A nanobody against a Microlunatus YlxR domain protein

The starting design is a nanobody that sits against a mostly helical face of a YlxR domain-containing protein from Microlunatus. All structures and binding outcomes here are computational estimates, and none has been measured.

Target sequence: MTEPAPVGGPGGPVRTCVGCRRRDAQDRLLRVVAEGTGVRVDPRRRAPGRGAYVHPDPACVALAVRKRAFGRTLRAPVDAAGAGESLLAHLGTNPSGTALGPGAGSG

Starting nanobody: EVQLVESGGGLVQTGGSLRLSCTASGSDTNFIYMGWYRQVPGTQYELVAGISRRGVTFYEDSVKGRFTISRDNAKNTLYLQMNSLKPEDTGMYYCAGISLSSWDLSWGQGTQVTVSS

The two are predicted to dock like this:
């Protein structure tokens, strides 16, 4: 029998989605960080620096692009459409949220 | 201006099937992404399934294996085949599209799906 690591604070941190502006548990959101003029998904939440949180939902990504929220929140010169495209591509390869890496379904 | 019009909703018994359609019309029907969202009574809307311009699909975990999203670009129509329906699939289903050029998010008016026990 394998015990998991000790339970961290139940209820975890609450973050605001930069797209829809609703608050949600951190584990229901993607953390992204600036990378050049784009963004990179930080699935383990270990990347240093300022992060932005967005639901793994194309509607929330679109709202964030329209509002230019990534650049504002990350305080970086983010290409909003490019960030949106890279996030949509990420969602297409990690649809379940079980693991954010390449998963089953390779065809 | 873009219009999205859903159809195909209705009342169906548990285990039944429905096929939803969403037809896009207007000045810009070139979408980088289209998807189906639902609002279950008493809850926020949720993504059900989506499909990119390149044909890559997304599914919520609870519908995988039961629902299939597809798109006919020649007809500007998005489909959702829903099989093995359950009462918890009951809700208002909305079509959404994200414009490739403007990133505007467009929503349809919704079609009701009701799954009885």
């Amino acid at each position: 029998m394998t015990e998991p690591a000790p339970v961290g604070g139940p209820g975890g941190p609450v973050r605001t989605c930069v797209g829809c502006r609703r608050r949600d548990a951190q584990d229901r959101l993607l953390r992204v960080v600036a990378e050049g003029t784009g963004v990179r998904v930080d699935p383990r939440r270990r990347a240093p620096g300022r992060g932005a949180y967005v639901h793994p939902d194309p509607a929330c990504v679109a709202l964030a692009v329209r509002k230019r929220a990534f650049g504002r929140t990350l305080r970086a010169p983010v290409d909003a459409a490019g960030a949106g495209e890279s996030l949509l591509a990420h969602l297409g390869t990690n649809p379940s949220g079980t693991a954010l890496g390449p998963g089953a379904g390779s065809g | 201006e873009v219009q999205l019009v859903e159809s195909g909703g209705g009342l169906v018994q548990t285990g039944g099937s429905l096929r939803l359609s969403c037809t896009a019309s207007g000045s810009d029907t070139n979408f980088i992404y289209m998807g189906w969202y639902r609002q279950v009574p008493g809850t926020q809307y949720e993504l059900v399934a989506g499909i990119s311009r390149r044909g890559v699909t997304f599914y919520e975990d609870s519908v995988k294996g039961r629902f299939t999203i597809s798109r006919d670009n020649a007809k500007n129509t998005l489909y959702l085949q829903m099989n093995s329906l359950k009462p918890e699939d009951t809700g208002m289903y909305y079509c959404a599209g994200i414009s490739l050029s403007s990133w505007d998010l467009s929503w349809g008016q919704g079609t009701q799906v009701t799954v009885s026990s």

Numbering is sequential along each chain, with no antibody scheme. In the binder's CDR3, W103 lies between two helical stretches of the target, I98 and L105 cover the patch around target P58, A59 and A62, and D104 pairs with target R66. From CDR1, I32 meets target E85 and L88, and Y33 meets target P58. F58 in CDR2 rests on target L91 and G92. The framework joins in too, with Y37 hydrogen bonding to target D57 and L47 against target P58. Each step mutates the best design so far, which I call the parent.

We begin with I32L and W103F. I32 touches target E85 and L88, while W103 touches target A62, V65, R66, A81, G84, E85 and L88. In summary, the pair is a large predicted setback. The model no longer places the binder with confidence. A phenyl ring may fill the space between the helices less well than an indole, though I32L could share the blame.

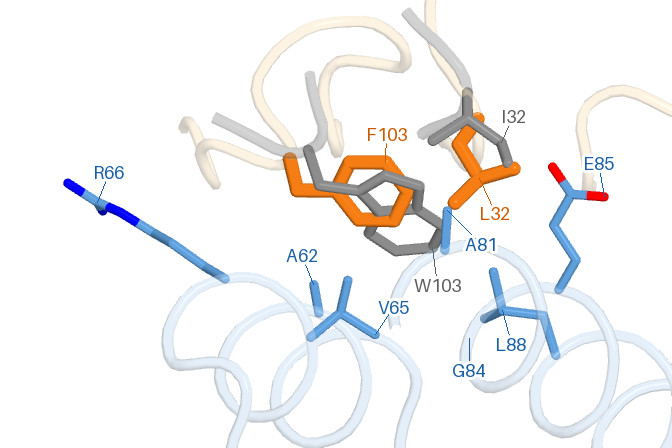
W103F and I32L, with old side chains in gray, new ones in orange, and target residues including A62, V65, E85 and L88 in blue. In every panel, a dashed line is a polar contact in that particular model; a bond that most other predictions lack is treated as absent in the text.

Next come S102T and L105M. S102 only grazes target R66, and L105 rests on target A59. What this variant does to predicted binding is improve it, so it becomes the parent. T102 and M105 keep the same partners, and binder K64 picks up target P95. Flexible methionine may settle better against the alanine, but the contacts do not say which mutation helps.

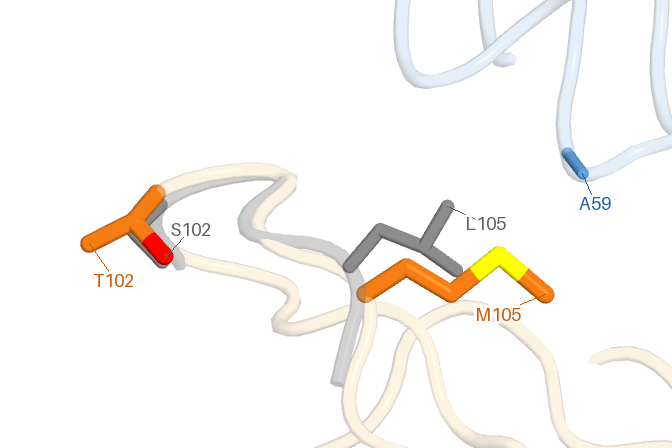
L105M and S102T, shown with target A59.

I98G and D104N change the residue covering target P58 and A62 and the one salt-bridged to target R66. The computed binding call is a large loss, with no reliable pose. Glycine removes a hydrophobic side chain and loosens the backbone, while asparagine removes a charge, and either could unsettle CDR3.

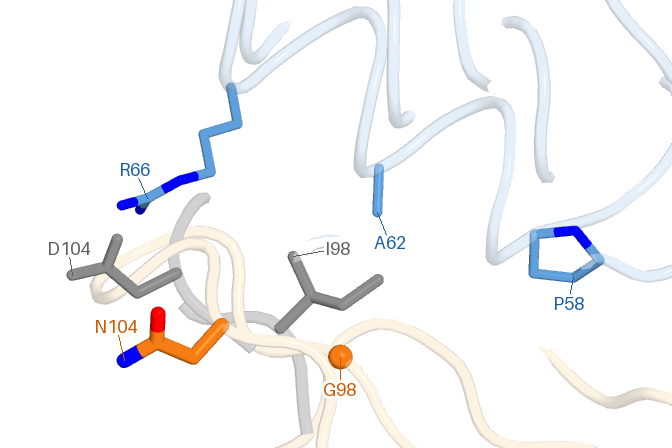
D104N and I98G beside target P58, A62 and R66.

The following step combines Y33L with I98V. In this parent Y33 lies on target P58 and L88, and I98 on target P58 and A62. The prediction sums up as a setback. L33 keeps both partners, but V98 reaches only A62. New framework contacts with target A99 and P102 do not compensate, and binder K64 leaves target P95. The shorter valine may leave the proline underpacked.

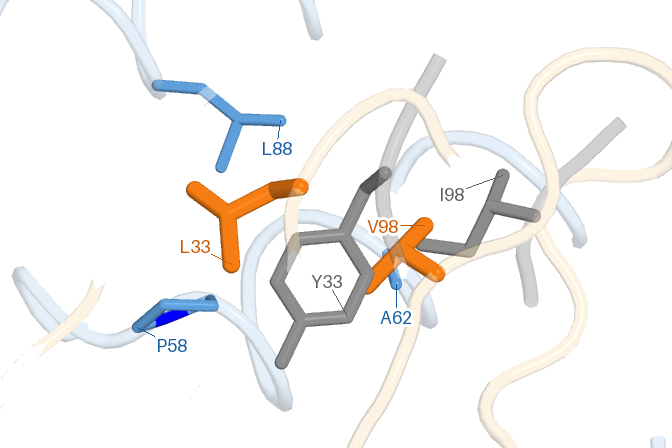
Y33L and I98V with target P58, A62 and L88.

W103Q and D104K replace the ring between the target helices and the acid paired with target R66. What they do to modelled binding is reduce it sharply, and no dependable pose remains. Polar glutamine is probably a poor match for that largely nonpolar surface, although the charge reversal beside R66 confounds the reading.

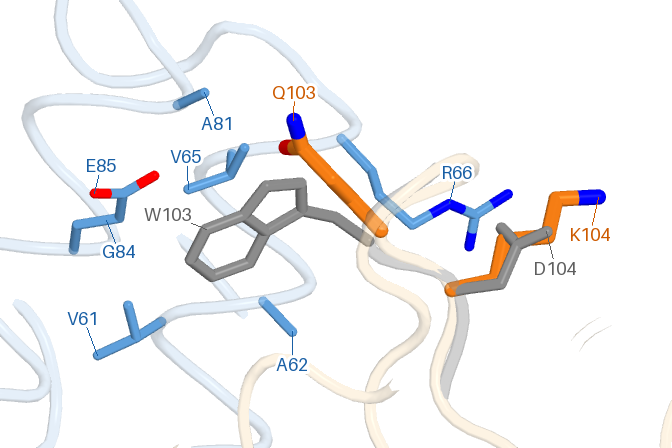
W103Q and D104K laid onto the parent's pose, near target A62, V65, R66 and E85.

W103Q is then paired with Y59R, at a tyrosine that just brushes target P95 and S96. The predicted call is a large loss, again without a trustworthy placement. W103Q is common to this step and the previous one, so suspicion falls on removing the indole.

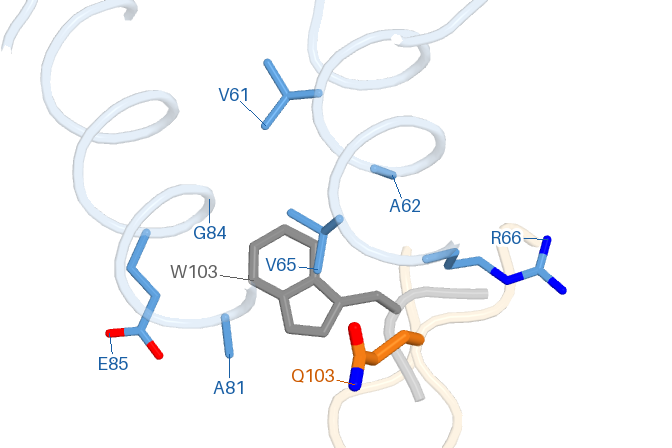
W103Q laid onto the parent's pose, among target V61, A62, V65 and A81.

Y59T and I98L alter that same lightly touching tyrosine and the isoleucine on target P58 and A62. In short, the model predicts a setback. T59 grazes only target S96, and L98 keeps A62 but trades P58 for target L88. Binder Q44 gains target R22, while binder I32, L47 and K64 lose target E85, P58 and P95 respectively. Leucine and isoleucine are the same size, so branching may matter at position 98.

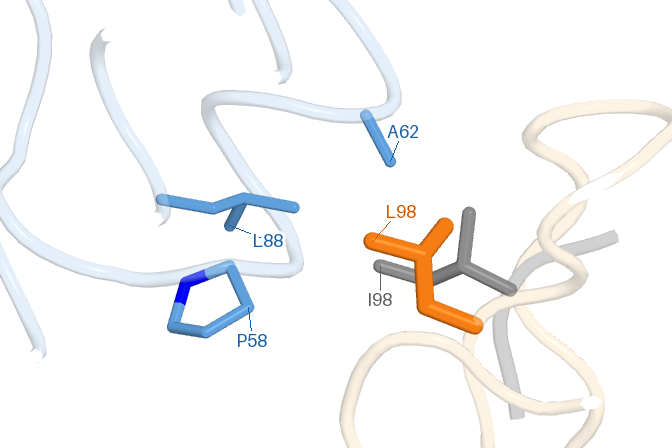
I98L with target P58, A62 and L88.

Now R54S accompanies D104K. R54 has no steady partner, and D104 holds the salt bridge to target R66. What the variant does to expected binding is essentially nothing, and the parent stays. K104 lies against R66 without the ionic pairing. The bridge therefore looks dispensable here, which points toward I98G and W103Q in the earlier steps that also changed D104.

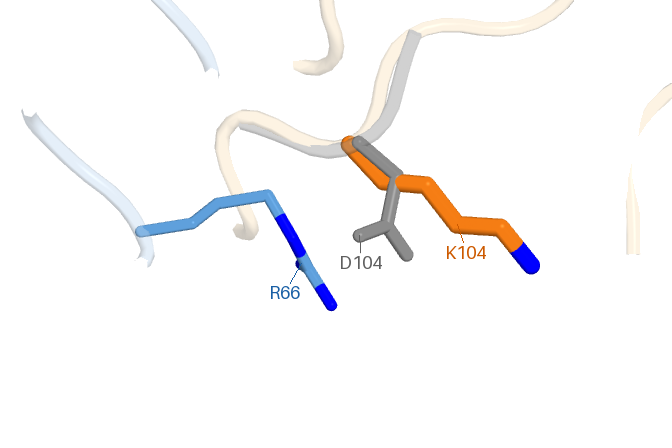
D104K next to target R66.

Y33K and Y59N replace the tyrosine on target P58 and L88 and the one skimming target P95 and S96. The binding call from the model is a loss. The pose shifts, K33 retains only P58, and N59 has no steady contact. The framework gains target A99, but binder I32 and K64 lose target E85 and P95. A charged residue probably suits the proline and leucine poorly.

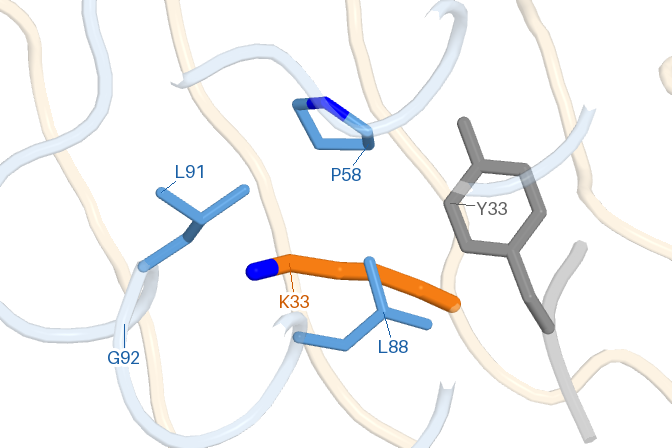
Y33K with target P58, L88, L91 and G92.

The same tyrosines, with the same partners, are next mutated as Y33L and Y59V. The summary is a neutral change in predicted binding, so the parent is retained. The pose shifts, V59 has no steady partner and binder K64 loses target P95, but L33 holds both target P58 and L88. Hydrophobic bulk seems sufficient at 33, making I98V the likelier cause of the earlier loss alongside Y33L.

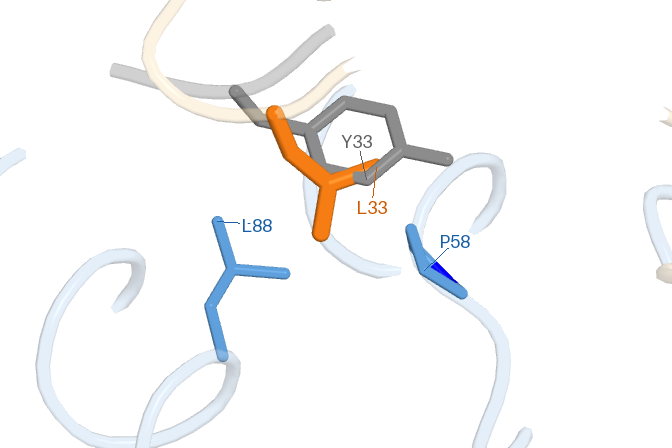
Y33L against target P58 and L88.

V56N and W103I change a valine resting on target G92 and the tryptophan between the helices. Their effect on computed binding is to reduce it greatly, leaving no pose to trust. Isoleucine is hydrophobic but lacks a broad flat face, which may be what this site needs. The share due to V56N is unknown.

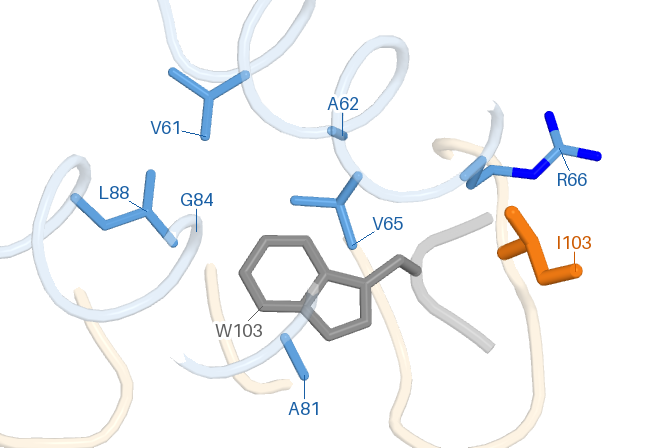
W103I laid onto the parent's pose, near target A62, V65, A81 and L88.

Y33T comes with F58S. Y33 contacts target P58 and L88, and binder F58 contacts target L91. The predicted call is a loss. In a shifted pose, T33 keeps only L88 and S58 merely skims target L91 and G92, while binder I32 and K64 lose target E85 and P95. Both replacements are small and polar, so reduced hydrophobic coverage is a plausible cause.

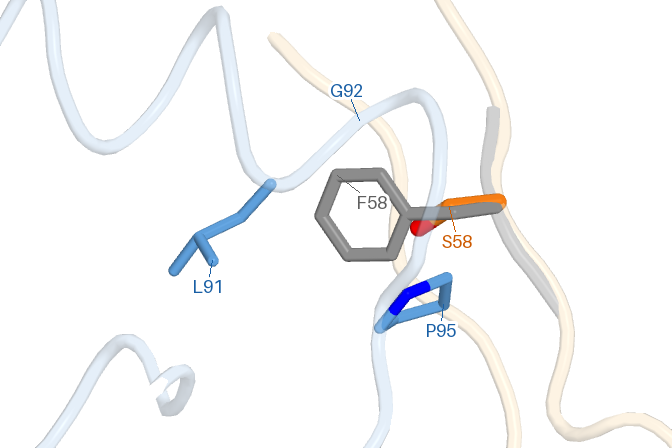
F58S with target L91, G92 and P95, the parent laid onto the variant's pose.

V56S and W103V return to the valine on target G92 and the tryptophan spanning target A62 to L88. Taken together, they are a severe predicted setback. The binder cannot be placed reliably, consistent with valine being too small to stand in for the indole, although V56S is not tested alone.

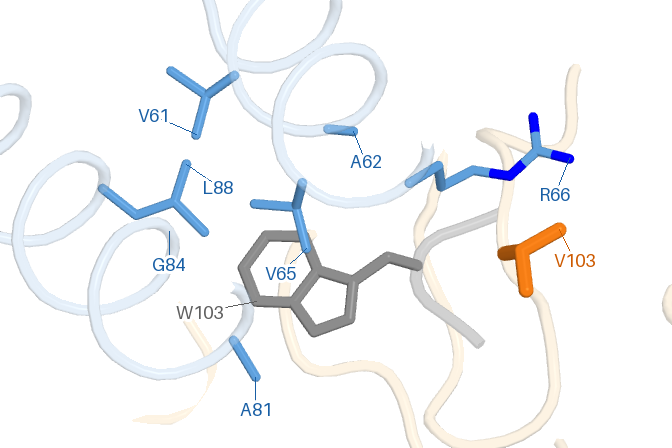
W103V laid onto the parent's pose, near target A62, V65, G84 and L88.

W103Y puts another aromatic between the helices, while M105L restores the original residue on target A59. What this does to predicted binding is reduce it steeply. The pose shifts, and L105 still touches A59. Y103 contacts target A62, V65 and L88 and hydrogen bonds to the backbone of target E85, but no longer packs against R66, A81 or G84. The reversion may cost something, yet the hydrogen bond apparently cannot replace the indole's reach.

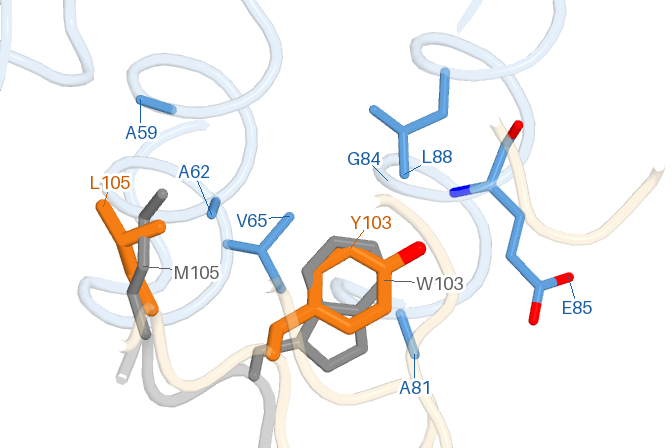
W103Y and M105L with target A59, A62, V65, E85 and L88.

Y33R and D104W replace the ring on target P58 and L88 and the acid bridging to target R66. The computed call is a large loss. R33 makes only glancing contacts, and W104 lies on target R66 and S106. The binder shifts, gaining framework contacts with target T98 and A99 but losing those of I32 with target L88 and K64 with target P95, plus the Y37 hydrogen bond to target D57. As with lysine, charge at 33 looks unwelcome, though the bulk at 104 may contribute.

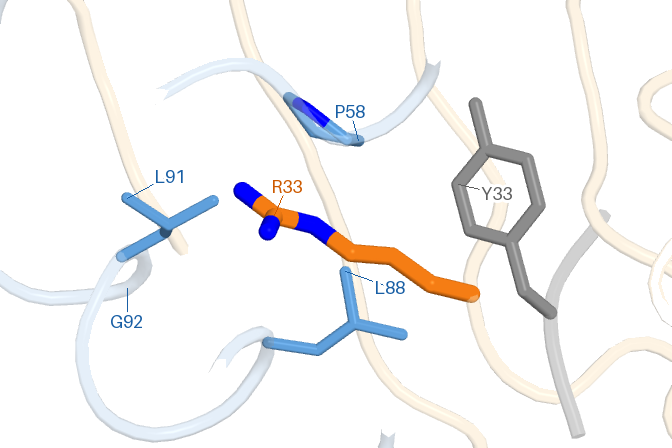
Y33R with target P58, L88, L91 and G92.

I32V and F58I trim the side chain on target E85 and L88 and the one on target L91. The summary here is a predicted improvement, and this becomes the parent. V32 keeps its partners, I58 touches target L91 and P95, and binder R53 and R54 both form salt bridges with target E85. Smaller residues that stay hydrophobic may let CDR2 settle nearer that acid, but neither mutation can be credited alone.

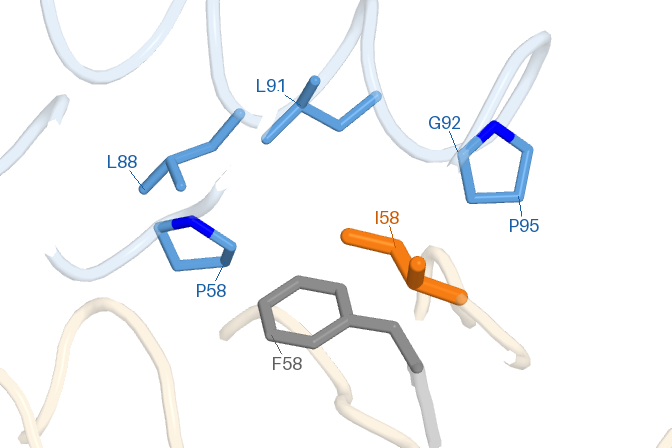
F58I with target P58, L88, L91, G92 and P95.

S52T and T57Y both lie in CDR2, where S52 has no steady contact and T57 grazes target G92. What the pair does to modelled binding is improve it, and both are carried forward. T52 brushes target L88, Y57 still only grazes G92, and binder Y33 loses L88. These contacts do not explain the gain.

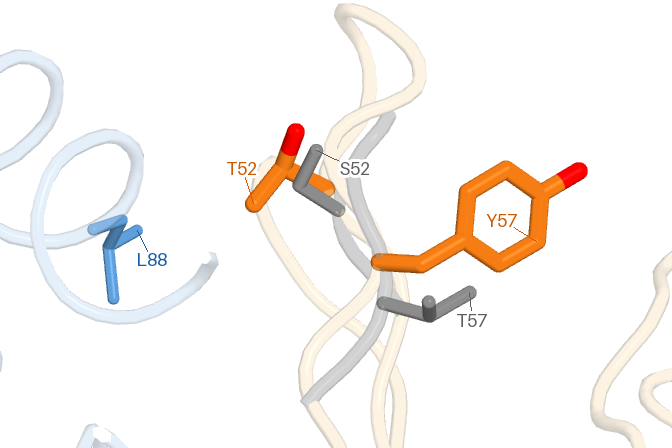
T57Y and S52T, shown with target L88.

D104Y and M105W put aromatics in place of the acid paired with target R66 and the methionine on target A59. The predicted binding call is a loss. Y104 lies against R66 without a salt bridge, and W105 covers target P58 and A59. Binder T52, R54 and W103 add contacts, but Y37 loses its hydrogen bond to target D57. The larger rings may disturb the fit at that edge despite the added packing.

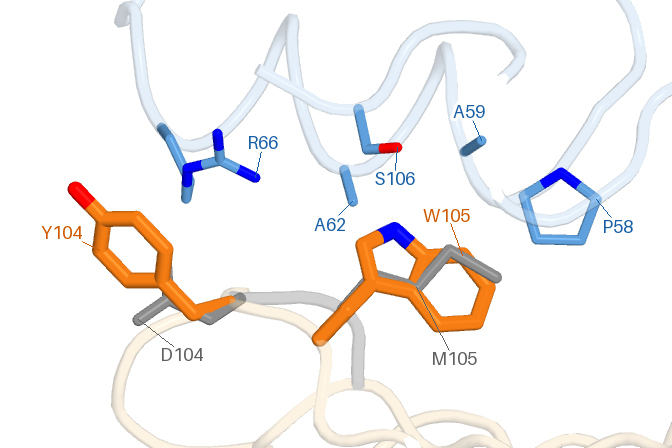
M105W and D104Y with target P58, A59, A62, R66 and S106.

The best design overall carries I32V, S52T, T57Y, F58I, S102T and L105M. It is predicted to bind far better than the start, with a confidently modelled interface.

Final nanobody: EVQLVESGGGLVQTGGSLRLSCTASGSDTNFVYMGWYRQVPGTQYELVAGITRRGVYIYEDSVKGRFTISRDNAKNTLYLQMNSLKPEDTGMYYCAGISLSTWDMSWGQGTQVTVSS

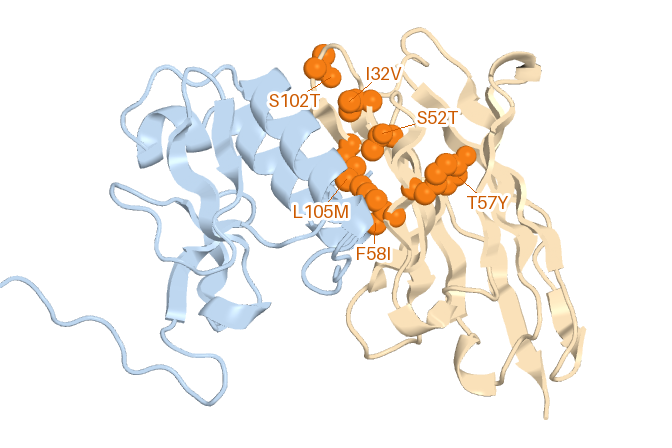
The final complex, with the target in pale blue, the binder in pale orange and side chains that differ from the start as orange spheres.

What the predictions favor, above all, is tryptophan at binder 103, lying between target A62, V65 and R66 on one side and A81, G84, E85 and L88 on the other. Every variant replacing it fares far worse, even with another aromatic, though each carries a second mutation. Around it they favor hydrophobic side chains of the right shape: isoleucine at 98 over target P58 and A62, tyrosine or leucine at 33 by target P58, valine at 32 on target L88, isoleucine at 58 on target L91, and methionine at 105 on target A59. Binder L47 on target P58 and V56 on target A89 and G92 complete the packing.

The favored polar contacts run from binder R53 and R54 to target E85 and from binder Y37 to target D57, while the D104 bridge to target R66 appears negotiable. T52, Y57 and T102 come with predicted gains despite little direct contact. Since all mutations came in pairs, the cautions are inferences: avoid charge at 33, small polar residues at 33 and 58, a shortened or differently branched side chain at 98, and large aromatics at 104 and 105 together.